Tuning a nanobody against a NIPSNAP family protein

The starting design is a 118-residue nanobody modelled against a NIPSNAP family protein from Desulfosarcina ovata, possibly a single domain of it. Every structure and binding outcome here is a computed prediction, with no experimental measurement behind it.

Target sequence: MITCYLRYVIDPYKIDQFEEYAKMWIPLVNKFEGTHHGYWLPYEGANNIAIALFSFPSLKAYEEYRMKIAQDEDCQKAFKFKEETRCIKSIERSFMKPLLE

Starting binder: EVQLVESGGGLVQPGGSLRLSCAASDYTFGIIAMGWYRQAPGKGREFVAAISSSGSILYADSVKGRFTISRDNSKNTVYLQMNSLRAEDTAVYYCAADIMRGSLDPYWGQGTQVTVSS

A model of the two together, with the target as the first chain:
Amino acid sequence: MITCYLRYVIDPYKIDQFEEYAKMWIPLVNKFEGTHHGYWLPYEGANNIAIALFSFPSLKAYEEYRMKIAQDEDCQKAFKFKEETRCIKSIERSFMKPLLE
Amino acid sequence: EVQLVESGGGLVQPGGSLRLSCAASDYTFGIIAMGWYRQAPGKGREFVAAISSSGSILYADSVKGRFTISRDNSKNTVYLQMNSLRAEDTAVYYCAADIMRGSLDPYWGQGTQVTVSS
Repeated sequence: MITCYLRYVIDPYKIDQFEEYAKMWIPLVNKFEGTHHGYWLPYEGANNIAIALFSFPSLKAYEEYRMKIAQDEDCQKAFKFKEETRCIKSIERSFMKPLLE
Repeated sequence: EVQLVESGGGLVQPGGSLRLSCAASDYTFGIIAMGWYRQAPGKGREFVAAISSSGSILYADSVKGRFTISRDNSKNTVYLQMNSLRAEDTAVYYCAADIMRGSLDPYWGQGTQVTVSS
């Protein structure tokens, strides 16, 4: 089991667009046998940082997911929405081991 | 920053073959997948094929059975063997790479022209 950690630097004037983008991905990650744990949005502190966590059984499963989403129509709509709104300035992706006990 | 260098494009007759190569260099972190996209004039960029570092392969339906993707992990080089080429395969072919750490957007090569005409 591995967890993908995404840290977004977002445009603080476009939080609503980022929320719409995030809502697209929760079911899309699950569609491709991932488990989306959710998004964490700005509340107190920095007004432009969001985090997402989702898990896959292995790095191989994540690699297959990345290839499949590149040609999936629903994922392409999400990519296009990101490009059109420019709500995200940068994304940092890291892989972590979960410790759940 | 990763750099992708493509080669192998050219002019070929219908039914002919070409082999494209793409070598990745200047990367700090592992490559998750490499692949090929193509763009015909007046059209959007279209997925062709991808191969992961573990050897998992995916093809667009339009090229299945005609194109073969492979990877030399020791050189981080991906190959696209294109057989039974048709006029509709005419496009600029772009190499793409997904890197383990960094942006979620793929890194792109400069592209190589493939032209299928008699």

Residues are numbered sequentially along each chain, not by an antibody scheme. The binder's CDR1 and CDR2 lie against a target helix: I32 meets target Y62 and E63, while A33, A50, S52 and L58 gather around target M67. Binder serines 53, 54 and 56 hydrogen-bond to target E63 or E64. In CDR3, D98 forms salt bridges with target R66 and R93, and M100 and L104 reach the target's strands. Each round mutates the parent sequence, meaning the best design so far.

Is I51Y+Y59F predicted to enhance affinity, reduce it or leave it alone? It comes out about neutral, and the parent sequence stays. Before and after, binder position 51 only grazes target M67, and position 59 only grazes target Q71. Both seem too peripheral for these mutations to matter much.

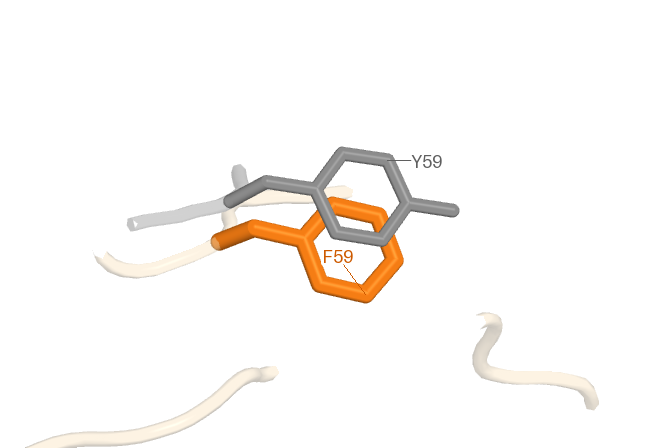
Binder Y59F, with the old side chain gray and the new one orange; target residues, blue in these close-ups, are too distant to appear here. The close-ups each come from a single predicted structure, whose polar contacts are dashed; the discussion ignores those that don't recur across predictions.

Does L58P do anything to binding at all? Yes, it is predicted to weaken it, and is dropped. Binder L58 rests against target M67, K68 and Q71, whereas the proline variant cannot be placed reliably. Proline has less reach and no backbone NH, so it may both shrink the contact and distort the binder's strand.

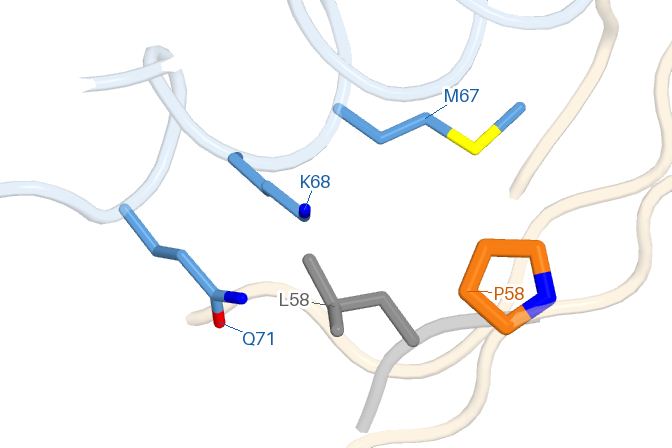
Binder L58P with target M67, K68 and Q71.

Does S52G+G102S strengthen binding? No, predicted binding gets weaker, and the pair is discarded. Binder S52 sits against target E63 and M67, while G102 only skims target I91 and R93. The variant has no trustworthy pose, so losing the serine's snug fit is only a possible explanation.

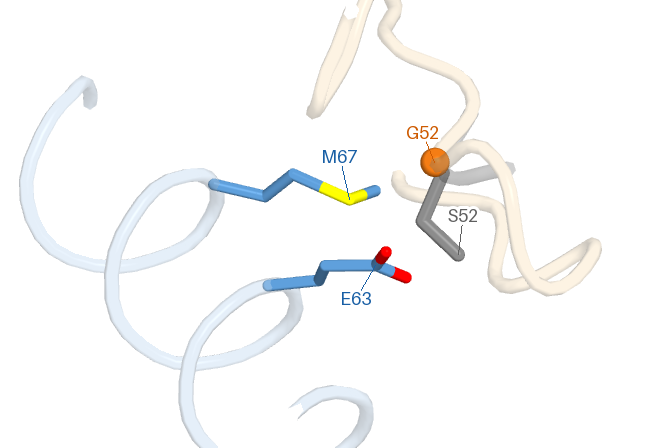
Binder S52G with target E63 and M67.

Does I51V+G102S improve complementarity at the interface? No, predicted binding is essentially unchanged, so the parent sequence stands. Binder V51 remains marginal to target M67, as S102 does to target I91 and R93. Since G102S is tolerated here, S52G becomes the likelier cause of the previous loss.

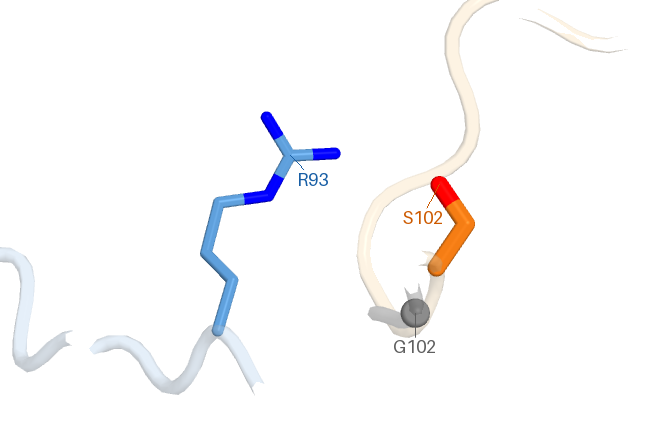
Binder G102S with target R93.

Imagine a binder differing from the parent sequence only by S52R+Y59F. How would its affinity compare? It is predicted to be lower, and the variant is set aside without a dependable pose. Y59F was tolerated in an earlier pair, which points to S52R. Arginine might suit the charge of target E63, but is probably too long for the space that serine fills beside target M67.

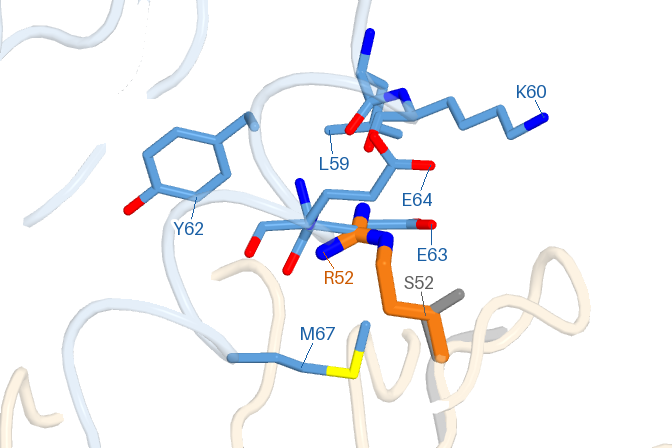
Binder S52R laid onto the earlier design's pose, with target residues including E63, E64 and M67.

Does G102V compromise recognition of the target? No, predicted recognition is about the same, and the glycine stays. Like glycine, the binder's valine makes only glancing contact with target I91 and R93. This version of the loop apparently accepts a compact side chain without profiting from it.

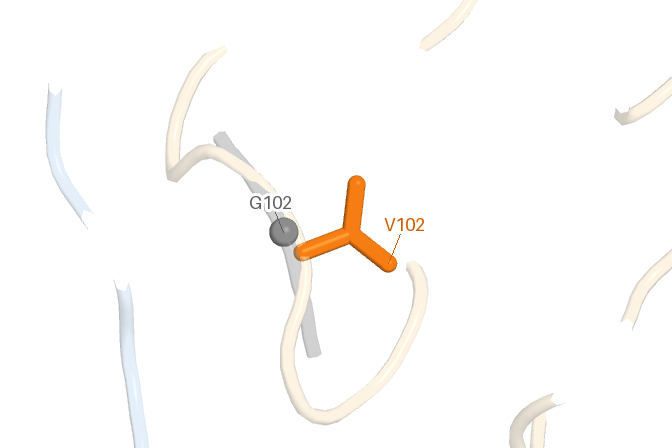
Binder G102V, with no target residue near enough to draw.

How would you categorise M100Y+L104I? It is predicted to enhance affinity, and becomes the parent sequence. Binder Y100 keeps methionine's contacts with target L59 and F95 and gives up a backbone hydrogen bond to target R93, but now touches and hydrogen-bonds to target E63. Binder S54 loses its own bond to that glutamate. Binder I104 retains leucine's contacts with target L6, I91 and R93, and also leans on target R66.

Tyrosine plausibly suits this mixed surface by offering a ring to the nonpolar residues and a hydroxyl to the acid. Still, neither mutation is tested alone, so the credit belongs to the pair.

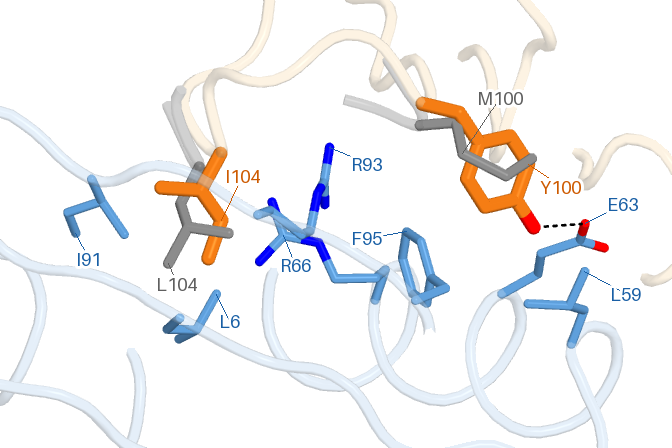
Binder M100Y+L104I with target L6, L59, E63, R66, I91, R93 and F95.

Does S54D+D98E make any difference to binding? Not really: the prediction is neutral, and neither is kept. Binder E98 preserves the salt bridges to target R66 and R93. Binder D54 turns a simple contact with target K60 into a salt bridge, but brings negative charge near target E63 and E64. Attraction and repulsion may roughly cancel.

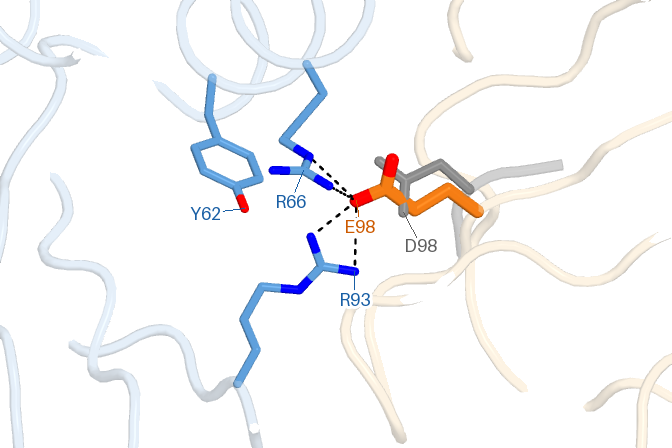
Binder D98E with target Y62, R66 and R93.

Does L58V+G102E make the binder hold more tightly? No, predicted binding gets much weaker, and the pair is rejected. The shorter binder V58 still reaches target M67 and Q71 but loses K68. In this parent sequence, binder G102 has a backbone-to-backbone hydrogen bond with target R93, which E102 retains. These modest contact changes hardly explain so large a drop, and either mutation could be responsible.

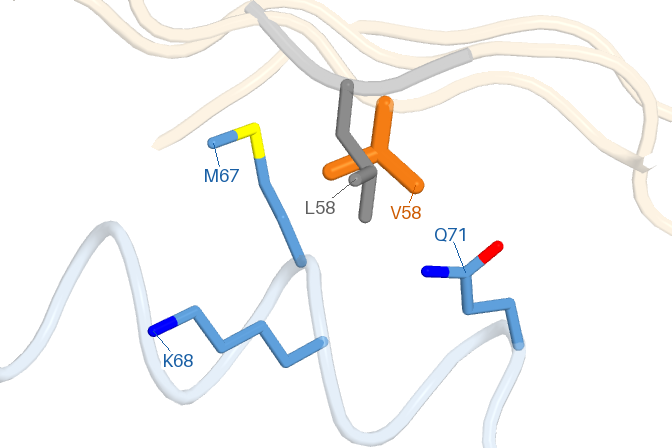
Binder L58V with target M67, K68 and Q71.

Does G102L improve the fit to the target? No, predicted binding worsens sharply, and the glycine is retained. Binder G102 bonds through its backbone to target R93, while the leucine variant yields no reliable pose. Serine and valine were tolerated before CDR3 changed, so either longer side chains fit poorly here or the revised loop depends more on glycine's flexibility.

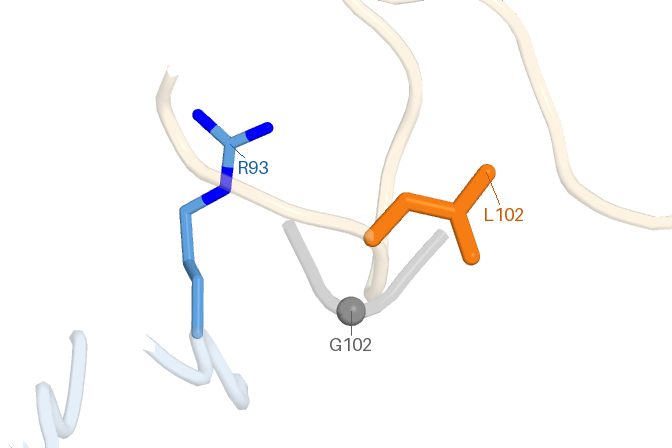
Binder G102L with target R93.

Suppose the parent sequence acquires S103I+I104G. How would its affinity compare? It is predicted to be lower, so the pair goes no further. Binder position 103 loses its backbone hydrogen bond to target R93. Glycine at 104 gives up isoleucine's close contacts with target L6, R66, I91 and R93, along with a backbone bond to R66. Uncovering that largely nonpolar patch is a likely cost, though the mutations are not separated.

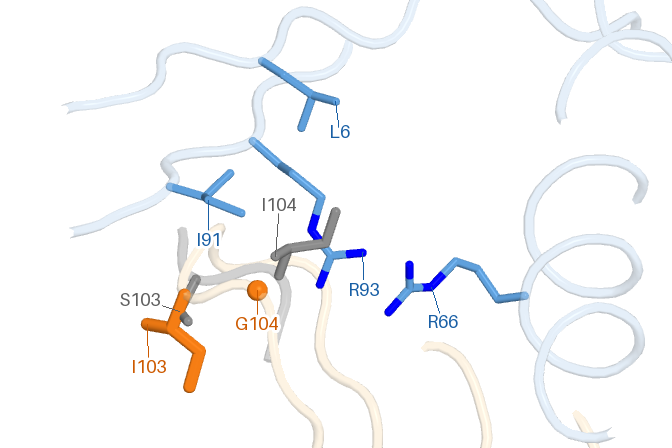
Binder S103I+I104G with target L6, R66, I91 and R93.

Does A33F impair recognition of the target? No, predicted recognition improves, and this variant becomes the parent sequence. Binder A33 touches only target M67, whereas phenylalanine covers both M67 and R66. The ring probably fills spare room, and aromatic faces pair well with methionine and arginine side chains. As the only mutation, it can take the credit.

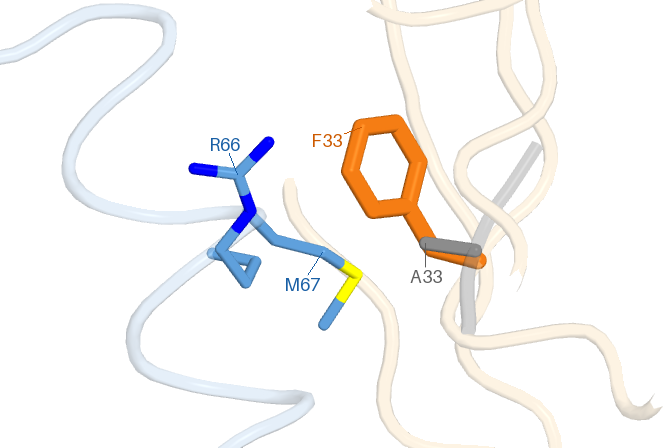
Binder A33F with target R66 and M67.

Is I32F+Y59F affinity-enhancing, affinity-reducing or neutral? It is predicted to be strongly affinity-reducing, and is dropped. Binder I32 contacts target E63 and R66; F32 leaves R66 and spreads across target L59, Y62, E63, R93 and F95. Meanwhile binder F47, S54 and S56 lose packing against target A70, K60 and E64, respectively. Binder position 59 stays peripheral, so the likelier cause is the ring at 32 shifting the fit. Touching more residues need not mean fitting better.

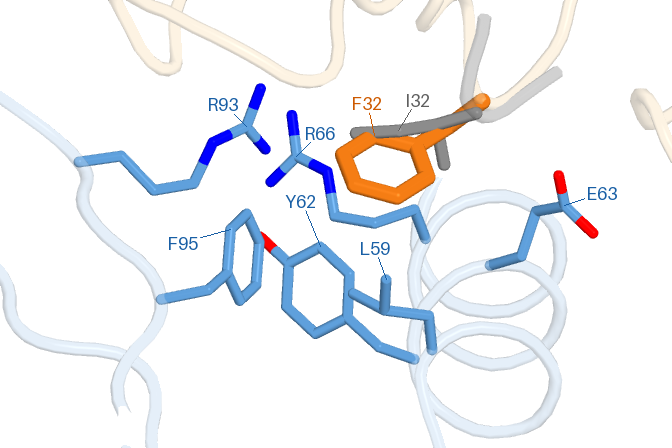
Binder I32F with target L59, Y62, E63, R66, R93 and F95.

Does I99V affect binding at all? Not really: it is predicted to be neutral, and the parent sequence is unchanged. Either binder residue hydrogen-bonds to target R93 through the backbone, which probably explains why trimming the side chain matters little.

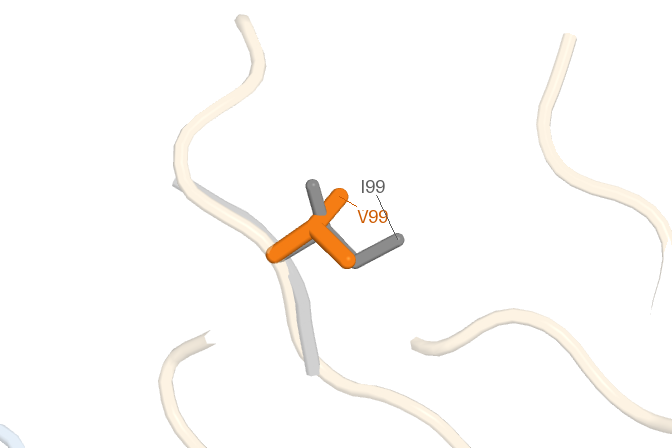
Binder I99V, with no target residue close enough to show.

Does S53G+I99V strengthen binding? Yes, it is predicted to, and both mutations enter the parent sequence. Binder V99 keeps the backbone bond to target R93. Binder position 53 loses its hydrogen bond to target E63, but neighbouring S54 gains a backbone bond to that residue. Binder I32 and Y37 also pick up target Y62 and A70, respectively, while binder L58 loses target Q71. Because I99V alone was neutral, S53G probably drives the gain, perhaps by letting CDR2 settle against the helix.

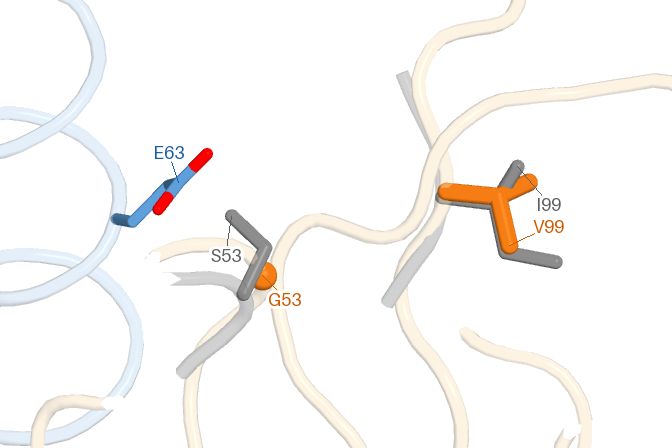
Binder S53G+I99V with target E63.

Does R101W make the interface more complementary? No, predicted binding is about level, and the arginine stays. Binder R101 only brushes target R93, and tryptophan finds no lasting contact. Some contacts with target Y62 and A70 disappear elsewhere, without an evident cost.

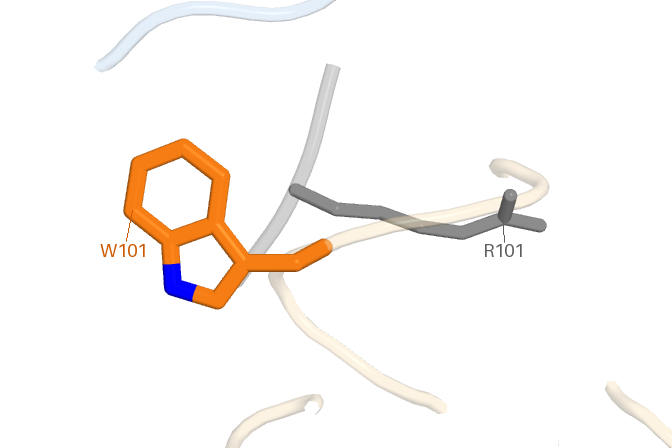
Binder R101W, with no target residue within drawing range.

Picture the parent sequence with S54D+S56R. How would its affinity compare? It is predicted to be lower, and the pair is not adopted. Binder R56 replaces serine's hydrogen bond to target E64 with salt bridges to E63 and E64, and also reaches target K60. However, binder D54 loses serine's contact with K60 and its hydrogen bonds to E63, and puts like charge beside E63. S54D was tolerated in round 8, when those bonds were absent, so their loss may be what outweighs the new salt bridges.

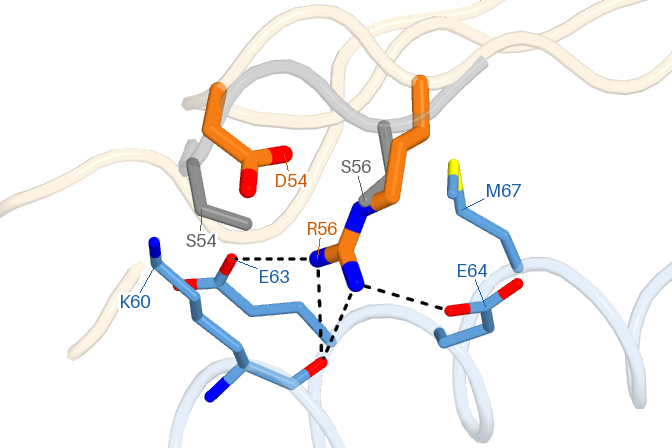
Binder S54D+S56R with target K60, E63, E64 and M67.

Does G53T+S54T compromise recognition? Yes, predicted recognition suffers badly, and the parent sequence is kept. Binder T53 has as little contact with target E63 as glycine does. Binder T54 still touches target K60 but loses serine's hydrogen bonds to E63, and contacts with target Y62 and A70 vanish elsewhere. Adjacent β-branched residues may stop this turn from taking its preferred shape.

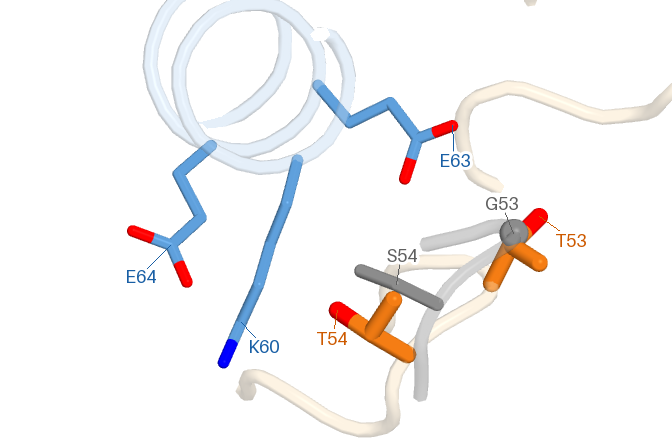
Binder G53T+S54T with target K60, E63 and E64.

The best design overall is the one from round 15, carrying A33F+S53G+I99V+M100Y+L104I. It is predicted to bind far better than the start, although its modelled interface is only moderately certain.

Best binder sequence: EVQLVESGGGLVQPGGSLRLSCAASDYTFGIIFMGWYRQAPGKGREFVAAISGSGSILYADSVKGRFTISRDNSKNTVYLQMNSLRAEDTAVYYCAADVYRGSIDPYWGQGTQVTVSS

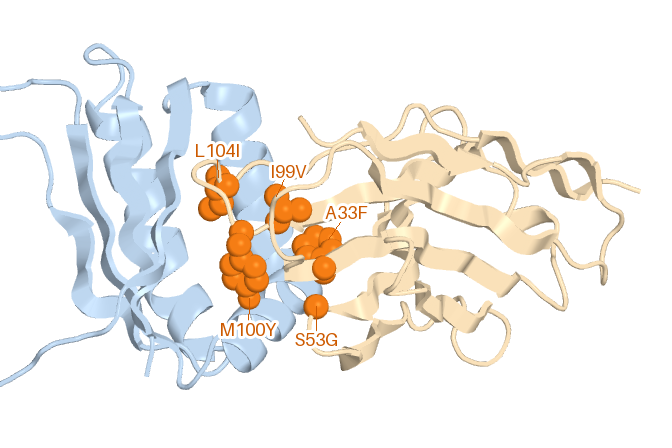
The whole final complex, with the target pale blue, the binder pale orange and side chains that differ from the start as orange spheres.

Against this target, the predictions favor covering the helix around M67 and R66 with phenylalanine at binder position 33, supported by isoleucine at 32 and leucine at 58. In CDR3, they favor tyrosine at 100, spanning target L59, F95 and E63, together with isoleucine at 104 against target L6 and I91. An acidic residue at binder position 98 pairs with target R66 and R93, while the loop's backbone also bonds to R93. Beside target E63 and E64, the preference is for small binder residues: glycine at 53 and serines at 52, 54 and 56.

The predictions argue against proline at binder position 58 and long side chains at 102. Less certainly, since these mutations come in pairs, they disfavor a ring at 32, glycine or arginine at 52, glycine at 104, and threonines at 53 and 54. Adding charges to CDR2 brings no predicted gain, and the side chains at binder positions 51, 59, 99 and 101 appear to matter little.